Engineer: The surface our antibody Fv covers is a mostly helical patch on a bacterial STAS domain-containing protein, mixing aromatic and aliphatic side chains with polar and charged ones.

The target is: MNAAQKVILKKIGEKQDIIKIQFSSAPLKNQQHRYLAAALSKCFNNSYFRIILDLTHIDEPSYPFIATIIEASAKVRSRDGDIKIVNASDIAKQIIASFNSYSYLNISNRDEN

The starting design is: VH: EVQLQQSGAELVKAGASVKLSCPASGLDFTKGLTHWVKQRPEQGLEWIGRIIPKLNYAKFDPKFQGKATITADTSSNTAYLQLSSLTSEDTAVYYCARNYSFTLGYWGQGTTLTVSS VL: DIQMTQSSSSFSVSLGDRVTITCKATEDISNFLAWYQQKPGSAPRLLISGASTLQTGVPSRFSGSGSGKDYTLSITSLQTEDVATYYCQQYFSTPWTFGGGTKLEIK

In silico complex, binder last:
């Protein structure tokens, strides 16, 4: 998953059944949600529905990006999975929180090793 | 019931500054973003910027850099728009608004600013 | 920046008409488009978000459609209370931008 290294997918966990999605520090412009959607599609096509979404380099997620997370969360939960958001900045957390009806998103304050 | 009760009309001399207020009620002020929108009759609607109130962190249309300052006071649930170095081009109605359904679903009644020479 | 163009600044209409208002974006905005109604002396009112999602309390005679760069607002069976100015707005990326507005006027 490395044409220009925009998104990195890593298998993690004791059973290697969790995919960690990470974004490169390179500018994504108005394409954040498209890179996320492509990464999620690769996970789903390979039957991975337990996902850690690492927002280290997504300081200020766009509204399309958040909509993509919400849509994907519903899909993975229908397959007994979940999306856990890690390393979100304070800005990202507040933007996500502005969608009051979206309290079902799983957001962690802890760094992932 | 969500209410954005904007401050009253202002008449201000060119070259001065003005600070407009947008107190909010009926919502969790810290869990939403407040936006400011300018309207002149011949110019339509212009998005000025928005603020994340909990962080007091604002983002602006580049056209308003240096003209507009957006701040928030979470203890009073109030957002503010300050306009500096006023000119006749600043004469307009200014709206505050908050997100609903991903975009601007709650609007204040508007504040009319008139800049006199 | 993404610019929004409404090609008609005004329409002369009759009650009961079907009215179609168009909005074009300079870039693909992937249905992150809203429509607002504004009457004189009042703030804009959100009618439609997501290009086609009708807001609560908005009459069903209003509908939105489109994709990519091209979007429309339709009003079937125009009523007197529908006489207003209509704005499109993209919320795909900042700065958020509005169309110039389309005013409906009774013949």
């Amino acid at each position: 998953m490395n044409a220009a290294q925009k998104v990195i997918l890593k298998k993690i966990g004791e059973k290697q059944d969790i995919i960690k999605i990470q974004f490169s520090s390179a500018p994504l412009k108005n394409q954040q949600h498209r890179y996320l959607a492509a990464a999620l599609s690769k996970c789903f096509n390979n039957s991975y529905f337990r996902i850690i979404l690492d927002l280290t380099h997504i300081d200020e997620p766009s509204y399309p990006f958040i909509a993509t997370i919400i849509e994907a969360s519903a899909k993975v939960r229908s397959r007994d999975g979940d999306i856990k958001i890690v390393n979100a900045s304070d800005i990202a957390k507040q933007i996500i929180a502005s969608f009051n009806s979206y309290s079902y998103l799983n957001i962690s304050n802890r760094d992932e090793n | 019931e969500v209410q954005l009760q904007q401050s009253g009309a202002e008449l201000v001399k060119a070259g001065a500054s003005v600070k407009l207020s947008c107190p909010a009620s009926g919502l969790d002020f810290t869990k939403g973003l407040t936006h400011w929108v300018k309207q002149r009759p011949e110019q339509g609607l212009e998005w000025i910027g928005r603020i994340i109130p909990k962080l007091n962190y604002a983002k602006f249309d580049p056209k308003f850099q240096g003209k507009a300052t957006i701040t928030a006071d979470t203890s009073s649930n109030t957002a503010y728009l300050q306009l500096s170095s006023l000119t006749s081009e600043d004469t307009a109605v200014y709206y505050c608004a908050r997100n609903y359904s991903f975009t601007l679903g709650y609007w204040g009644q508007g504040t009319t600013l008139t800049v006199s020479s | 920046d993404i610019q929004m163009t409404q090609s008609s600044s005004s329409f002369s209409v009759s009650l009961g008409d079907r009215v179609t208002i168009t909005c074009k974006a300079t870039e693909d905005i992937s249905n992150f488009l809203a429509w607002y109604q504004q009457k004189p002396g009042s703030a804009p009112r959100l009618l439609i978000s997501g290009a086609s999602t009708l807001q609560t309390g908005v009459p069903s005679r209003f509908s939105g459609s489109g994709s990519g760069k091209d979007y429309t607002l339709s009003i079937t069976s125009l009523q007197t209370e529908d006489v207003a100015t209509y704005y499109c707005q993209q919320y795909f990326s900042t700065p958020w931008t509005f169309g110039g507005g389309t005013k409906l006027e009774i013949k």

How does the binder sit on that patch?

Analyst: With residues numbered sequentially along each chain, VH CDR-H2 meets the target's loop residue E60 and the helical stretch from D90 to I95. CDR-H3 reaches target Y63 and F99, while VL covers N30, H33, R34, Y63, P64 and A67. All structures and outcomes here are computed rather than measured, with each swap judged from its predicted interface.

Engineer: What happens with VH K59→F?

Analyst: It is predicted to be severely damaging. The lysine, in CDR-H2, forms a salt bridge with target E60, which phenylalanine cannot do. Losing that pairing is a plausible cause, but the candidate's placement is too uncertain to describe new contacts.

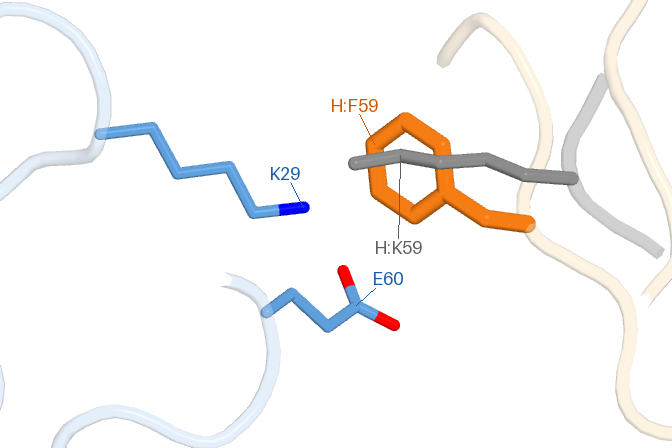
VH K59→F near target K29 and E60, with the old side chain gray, the new one orange and target residues blue. Each close-up shows one of several predicted models, with close polar atoms joined by dashes; only those that persist from model to model count as bonds in the text.

Engineer: And VL F92→M, in CDR-L3?

Analyst: That is predicted to be tolerated, with no real gain, so the starting design stays. Phenylalanine rests against target N30, H33 and P64. Methionine keeps H33 and P64, suggesting that a flexible nonpolar side chain can do much the same job.

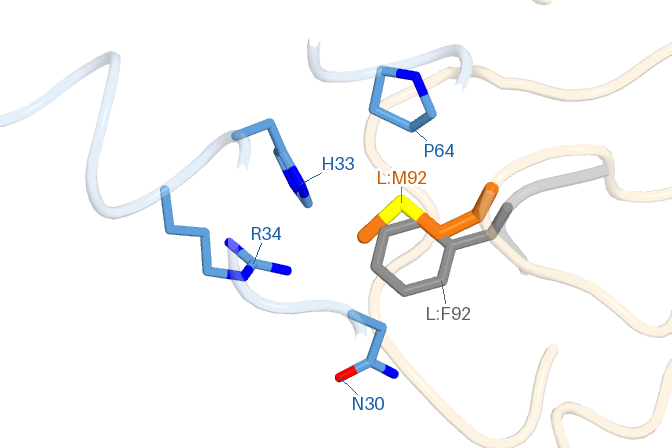
VL F92→M beside target N30, H33, R34 and P64.

Engineer: How does VH Y57→W fare?

Analyst: It is expected to hurt. This CDR-H2 tyrosine hydrogen-bonds to target E60 and leans on I91, whereas tryptophan touches both without the bond. VH L33 gains contact with target S98, but VH F102 loses Y63, so the larger ring may disturb the fit beyond its own site.

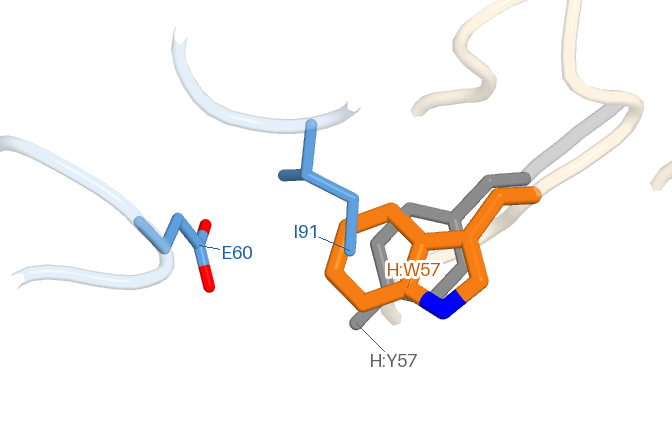
VH Y57→W with target E60 and I91.

Engineer: What about VH K59→N?

Analyst: This swap is predicted to be damaging. Asparagine is polar but neutral, so it cannot replace the salt bridge to target E60. No reliable binding arrangement emerges, though together with the phenylalanine result this suggests that the positive charge matters.

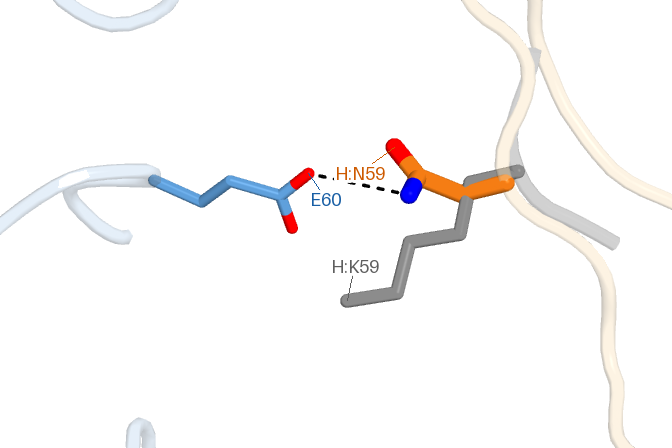
VH K59→N next to target E60.

Engineer: Staying in CDR-H2, what does VH K54→F do?

Analyst: It is expected to hurt badly. Lysine lies against target Q94, and with phenylalanine the binder cannot be placed with confidence. An oily ring may suit that polar neighbour poorly, but the contacts don't establish a cause.

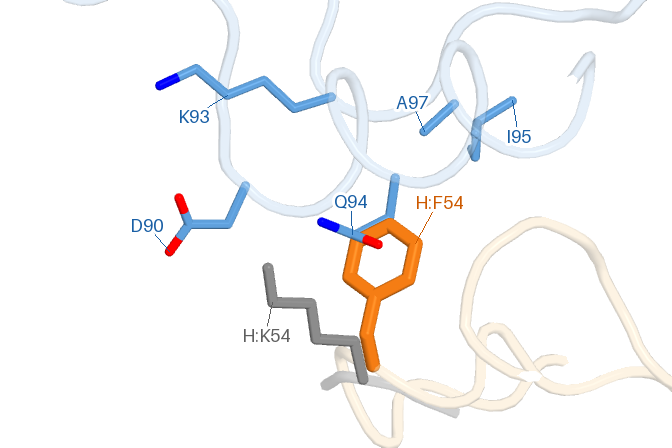
VH K54→F laid onto the earlier design's pose, with target D90, K93, Q94, I95 and A97.

Engineer: How does the candidate with VL W96→L compare?

Analyst: It is predicted to be advantageous and becomes the best design so far. The CDR-L3 tryptophan sits against target Y63, while leucine makes no consistent target contact. However, VL Y91 now meets Y63, and VH N99 moves its hydrogen bond from Y63 to the backbone of target S98. Removing bulk may let these neighbours settle more favorably.

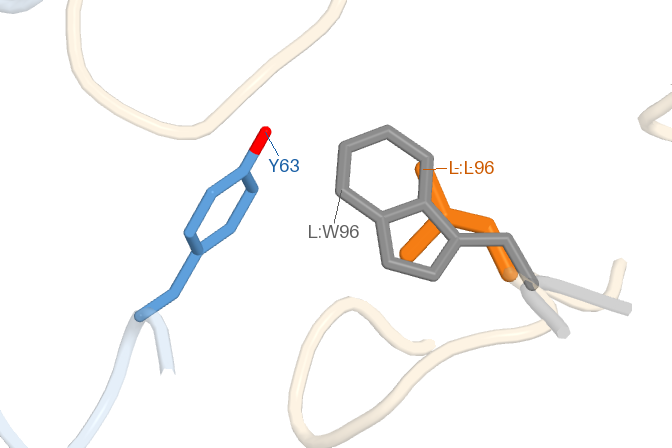
VL W96→L beside target Y63.

Engineer: With that leucine carried forward, what about VH K31→R?

Analyst: The swap is expected to make little difference and isn't kept. This CDR-H1 lysine only grazes target A97 and S98, and arginine only grazes S98 and Y102. Exchanging positive side chains at the rim probably leaves little at stake.

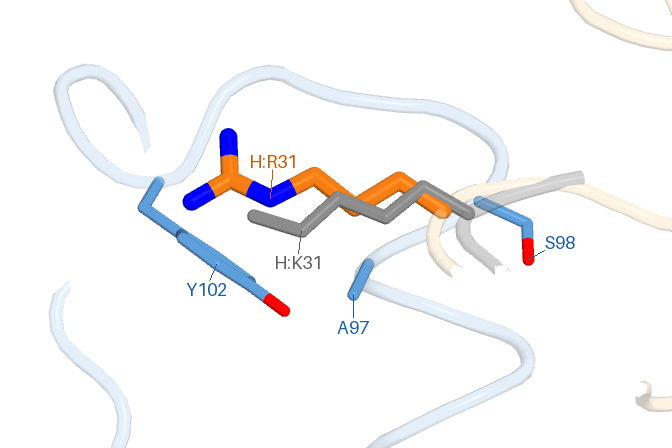
VH K31→R near target A97, S98 and Y102.

Engineer: In CDR-H3, what comes of VH F102→V?

Analyst: It is predicted to be damaging. In the best design so far, the ring nestles among target Y63, I66, A67 and F99, a largely hydrophobic cluster. Valine just brushes Y63 and F99, and VH I52 loses contact with target I95. Valine seems too short to fill the space.

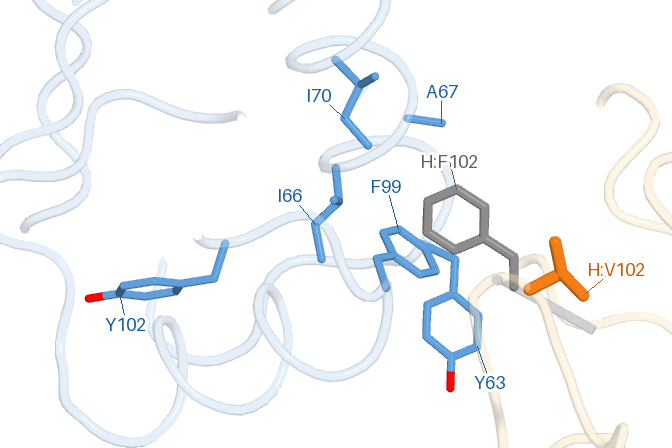
VH F102→V among target Y63, I66, A67, I70, F99 and Y102.

Engineer: And VH F102→L?

Analyst: Leucine is also expected to hurt. It holds on to target F99 but gives up the packing against Y63, I66 and A67. Hydrophobic character alone appears insufficient, and the reach and flat face of the ring probably matter.

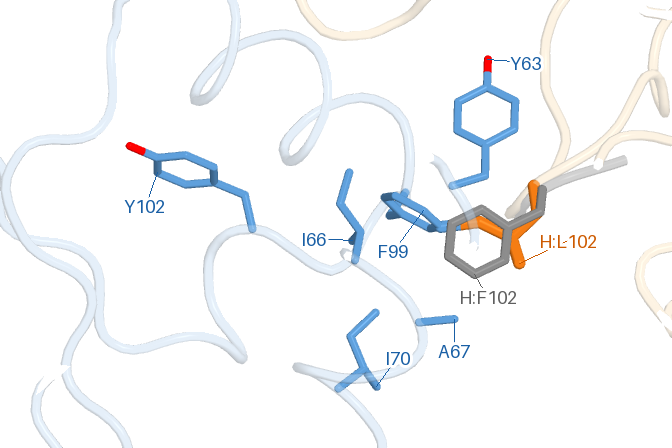
VH F102→L among target Y63, I66, A67, I70, F99 and Y102.

Engineer: What does VH F102→R give?

Analyst: That candidate is predicted to be strongly damaging. Of the ring's partners, arginine retains only target F99. VH I52 loses target I95, and VH N99 switches its hydrogen bond from the S98 backbone back to Y63. Arginine has length, but placing its charge among nonpolar side chains is likely costly.

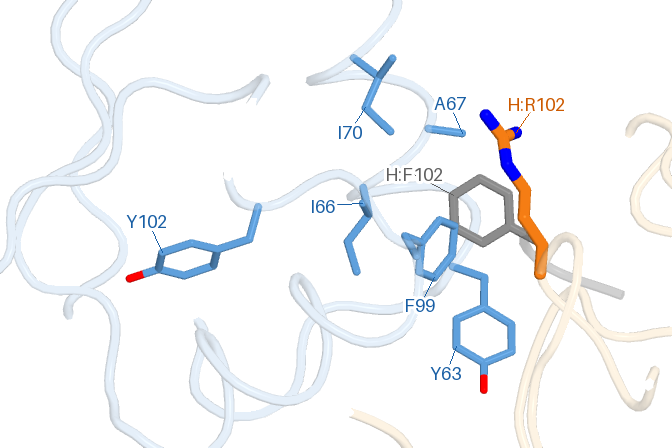
VH F102→R among target Y63, I66, A67, I70, F99 and Y102.

Engineer: Back in CDR-H2, how about VH L55→N?

Analyst: It is expected to hurt. Leucine fits against target D90, I91 and Q94, which asparagine merely skims. Even polar residues have carbon atoms to pack against, and alongside I91 these seem to suit a nonpolar partner better than a small amide.

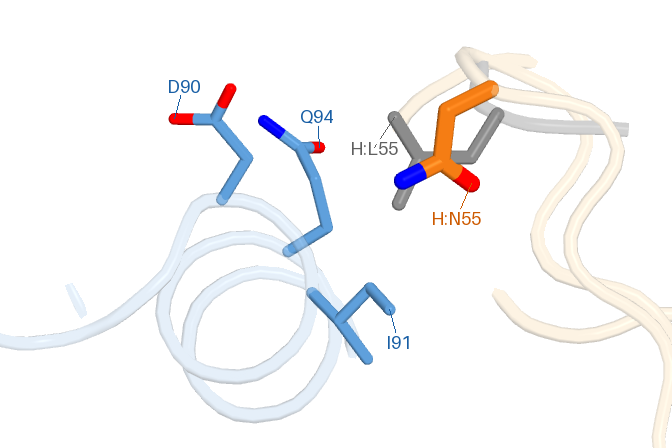
VH L55→N facing target D90, I91 and Q94.

Engineer: What is the outlook for VL F92→E?

Analyst: The swap is predicted to be damaging. Phenylalanine covers target H33 and P64. Glutamate stays against H33, hydrogen-bonds to it and forms a salt bridge with R34, but leaves P64. VL D28 also gains a backbone hydrogen bond with target R34, and VL S93 meets N30. Since methionine keeps P64 and is tolerated, these gains may not repay the lost nonpolar contact and the cost of stripping water from a charge.

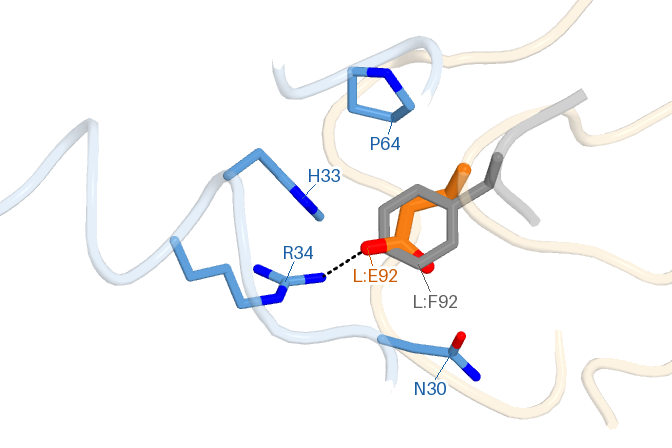
VL F92→E beside target N30, H33, R34 and P64.

Engineer: How does VH Y57→N turn out?

Analyst: It is expected to help, and joins VL L96 in the best design so far. Asparagine keeps the contact with target I91 while dropping tyrosine's hydrogen bond to E60. The contacts alone don't explain the gain. Tryptophan also loses that bond yet fares worse, so smaller size may be what counts.

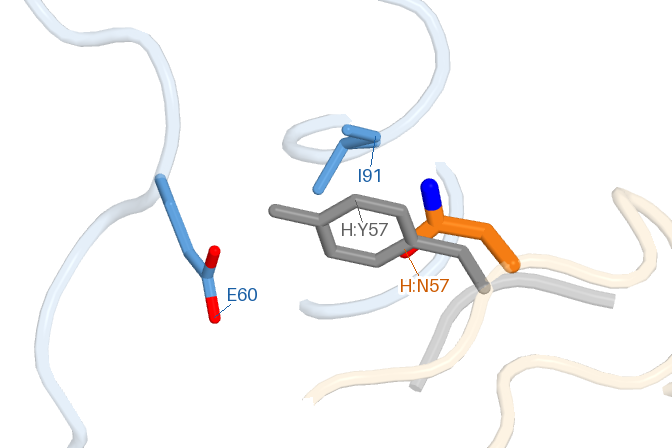
VH Y57→N with target E60 and I91.

Engineer: From that design, what does VH R50→E do?

Analyst: This is expected to hurt a great deal. The CDR-H2 arginine forms a salt bridge with target E60, whereas glutamate only brushes Y63. VH I52 loses target Q94 and I95, VH L55 loses D90, and VH K59 approaches the similarly charged K29, although VH L33 gains F99. Reversing the charge probably turns attraction to E60 into repulsion and unsettles the loop.

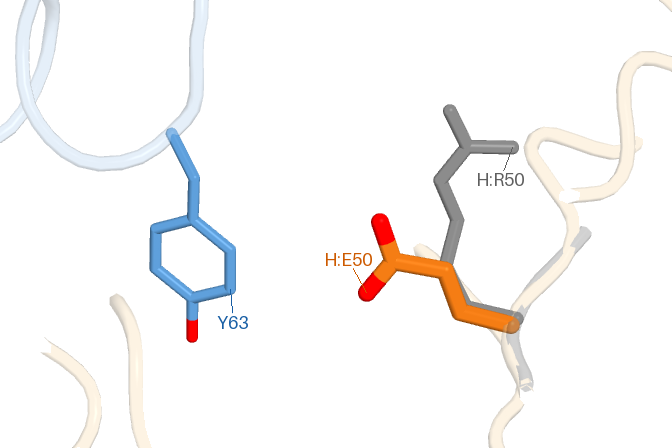
VH R50→E near target Y63, with the old binder laid onto the new pose.

Engineer: And VL S93→Y, in CDR-L3?

Analyst: It is predicted to be tolerated, without an advantage, so serine stays. Serine scarcely reaches target N30, while tyrosine lies against K29 and N30. VL E27 adds a hydrogen bond to N30, and VL T94 a backbone one with K29. Extra contacts at this polar edge seem to earn little, perhaps because water serves it just as well.

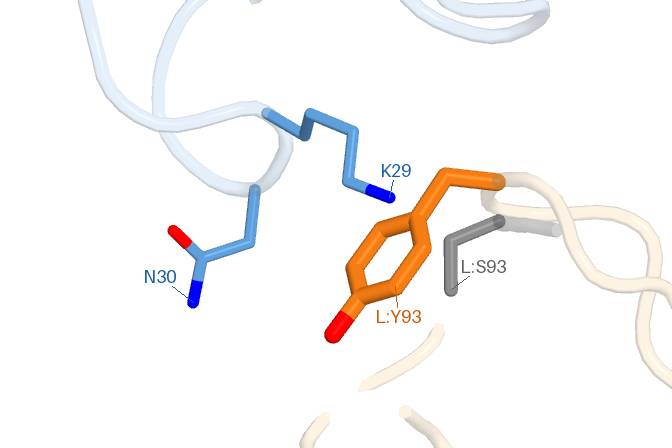
VL S93→Y next to target K29 and N30.

Engineer: What does VH K54→F do now that VH N57 and VL L96 are in place?

Analyst: It is predicted to be damaging here too. This time the ring can be placed, and it touches target Q94 just as lysine does. That leaves the loss unexplained, although lysine is favored in both backgrounds.

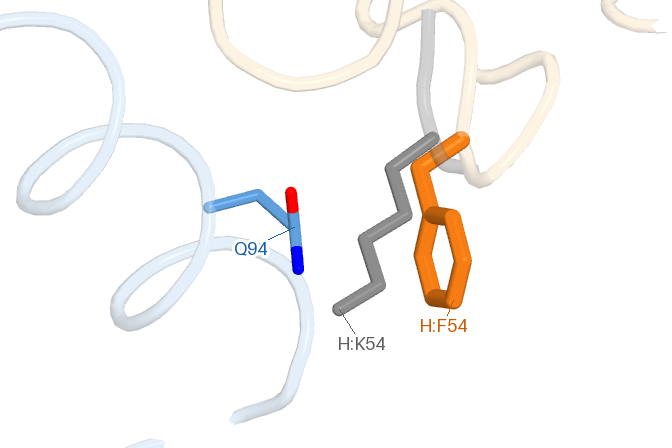
VH K54→F beside target Q94.

Engineer: How does the candidate carrying VH F102→Q fare?

Analyst: Glutamine is expected to hurt severely. It keeps target F99 but loses Y63, I66 and A67. VH N99 gains a hydrogen bond to Y63, while VH I52 parts from target I95. Both polar replacements fare worse than the aliphatic ones against their respective parents, which suggests this site needs nonpolar character as well as shape.

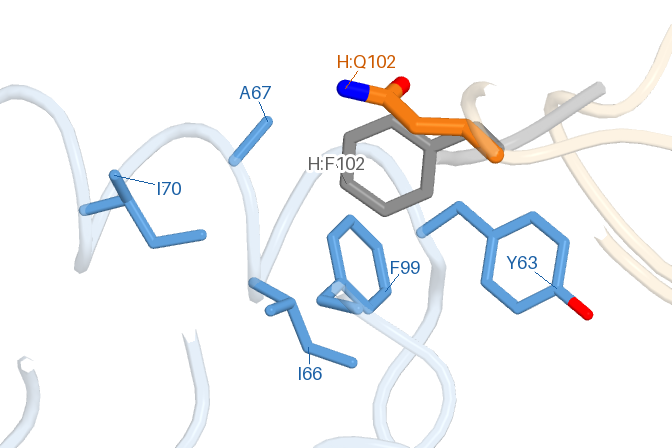
VH F102→Q among target Y63, I66, A67, I70 and F99.

Engineer: What about VL Y91→W?

Analyst: It is predicted to be advantageous and is carried forward. This CDR-L3 tyrosine contacts target Y63, and tryptophan spans both Y63 and F99. VH L33 also gains those partners. Fuller coverage of the aromatic patch plausibly outweighs VH N57 losing target I91 and VH K59 moving near the positive K29.

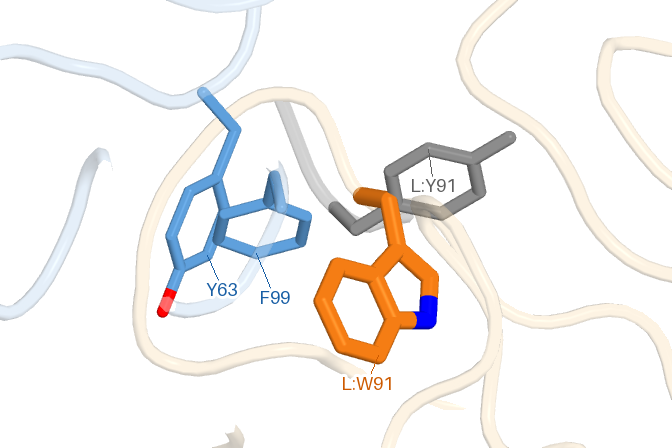
VL Y91→W with target Y63 and F99.

Engineer: Which design comes out best overall?

Analyst: The one combining VH Y57→N, VL Y91→W and VL W96→L. It is predicted to be far better than the start, with a confidently modelled interface in which VL L96 now also touches target Y63.

Its sequence is: VH: EVQLQQSGAELVKAGASVKLSCPASGLDFTKGLTHWVKQRPEQGLEWIGRIIPKLNNAKFDPKFQGKATITADTSSNTAYLQLSSLTSEDTAVYYCARNYSFTLGYWGQGTTLTVSS VL: DIQMTQSSSSFSVSLGDRVTITCKATEDISNFLAWYQQKPGSAPRLLISGASTLQTGVPSRFSGSGSGKDYTLSITSLQTEDVATYYCQQWFSTPLTFGGGTKLEIK

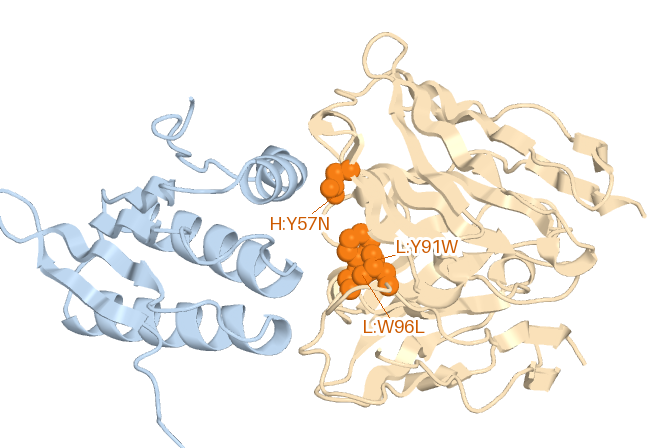
The whole final complex, with the target pale blue, the binder pale orange and side chains that differ from the start as orange spheres.

Engineer: So what does this target want from a binder?

Analyst: The predictions favor close aromatic and nonpolar packing around target Y63 and F99. That means phenylalanine at VH 102, which also reaches I66 and A67, and tryptophan at VL 91, supported by VH L33. Bulk has to be well placed, since leucine is preferred to tryptophan at VL 96, and asparagine to tyrosine or tryptophan at VH 57.

They also favor positive side chains at VH 50 and 59 to pair with target E60, leucine at VH 55 against D90, I91 and Q94, and lysine at VH 54 beside Q94. At VL 92, phenylalanine or methionine suits target H33 and P64, while the swaps at VH 31 and VL 93 offer little. The changes they disfavor are removing or reversing the charges facing E60, putting a smaller or polar side chain at VH 102, placing phenylalanine at VH 54, and trading nonpolar packing at VH 55 or VL 92 for polar groups.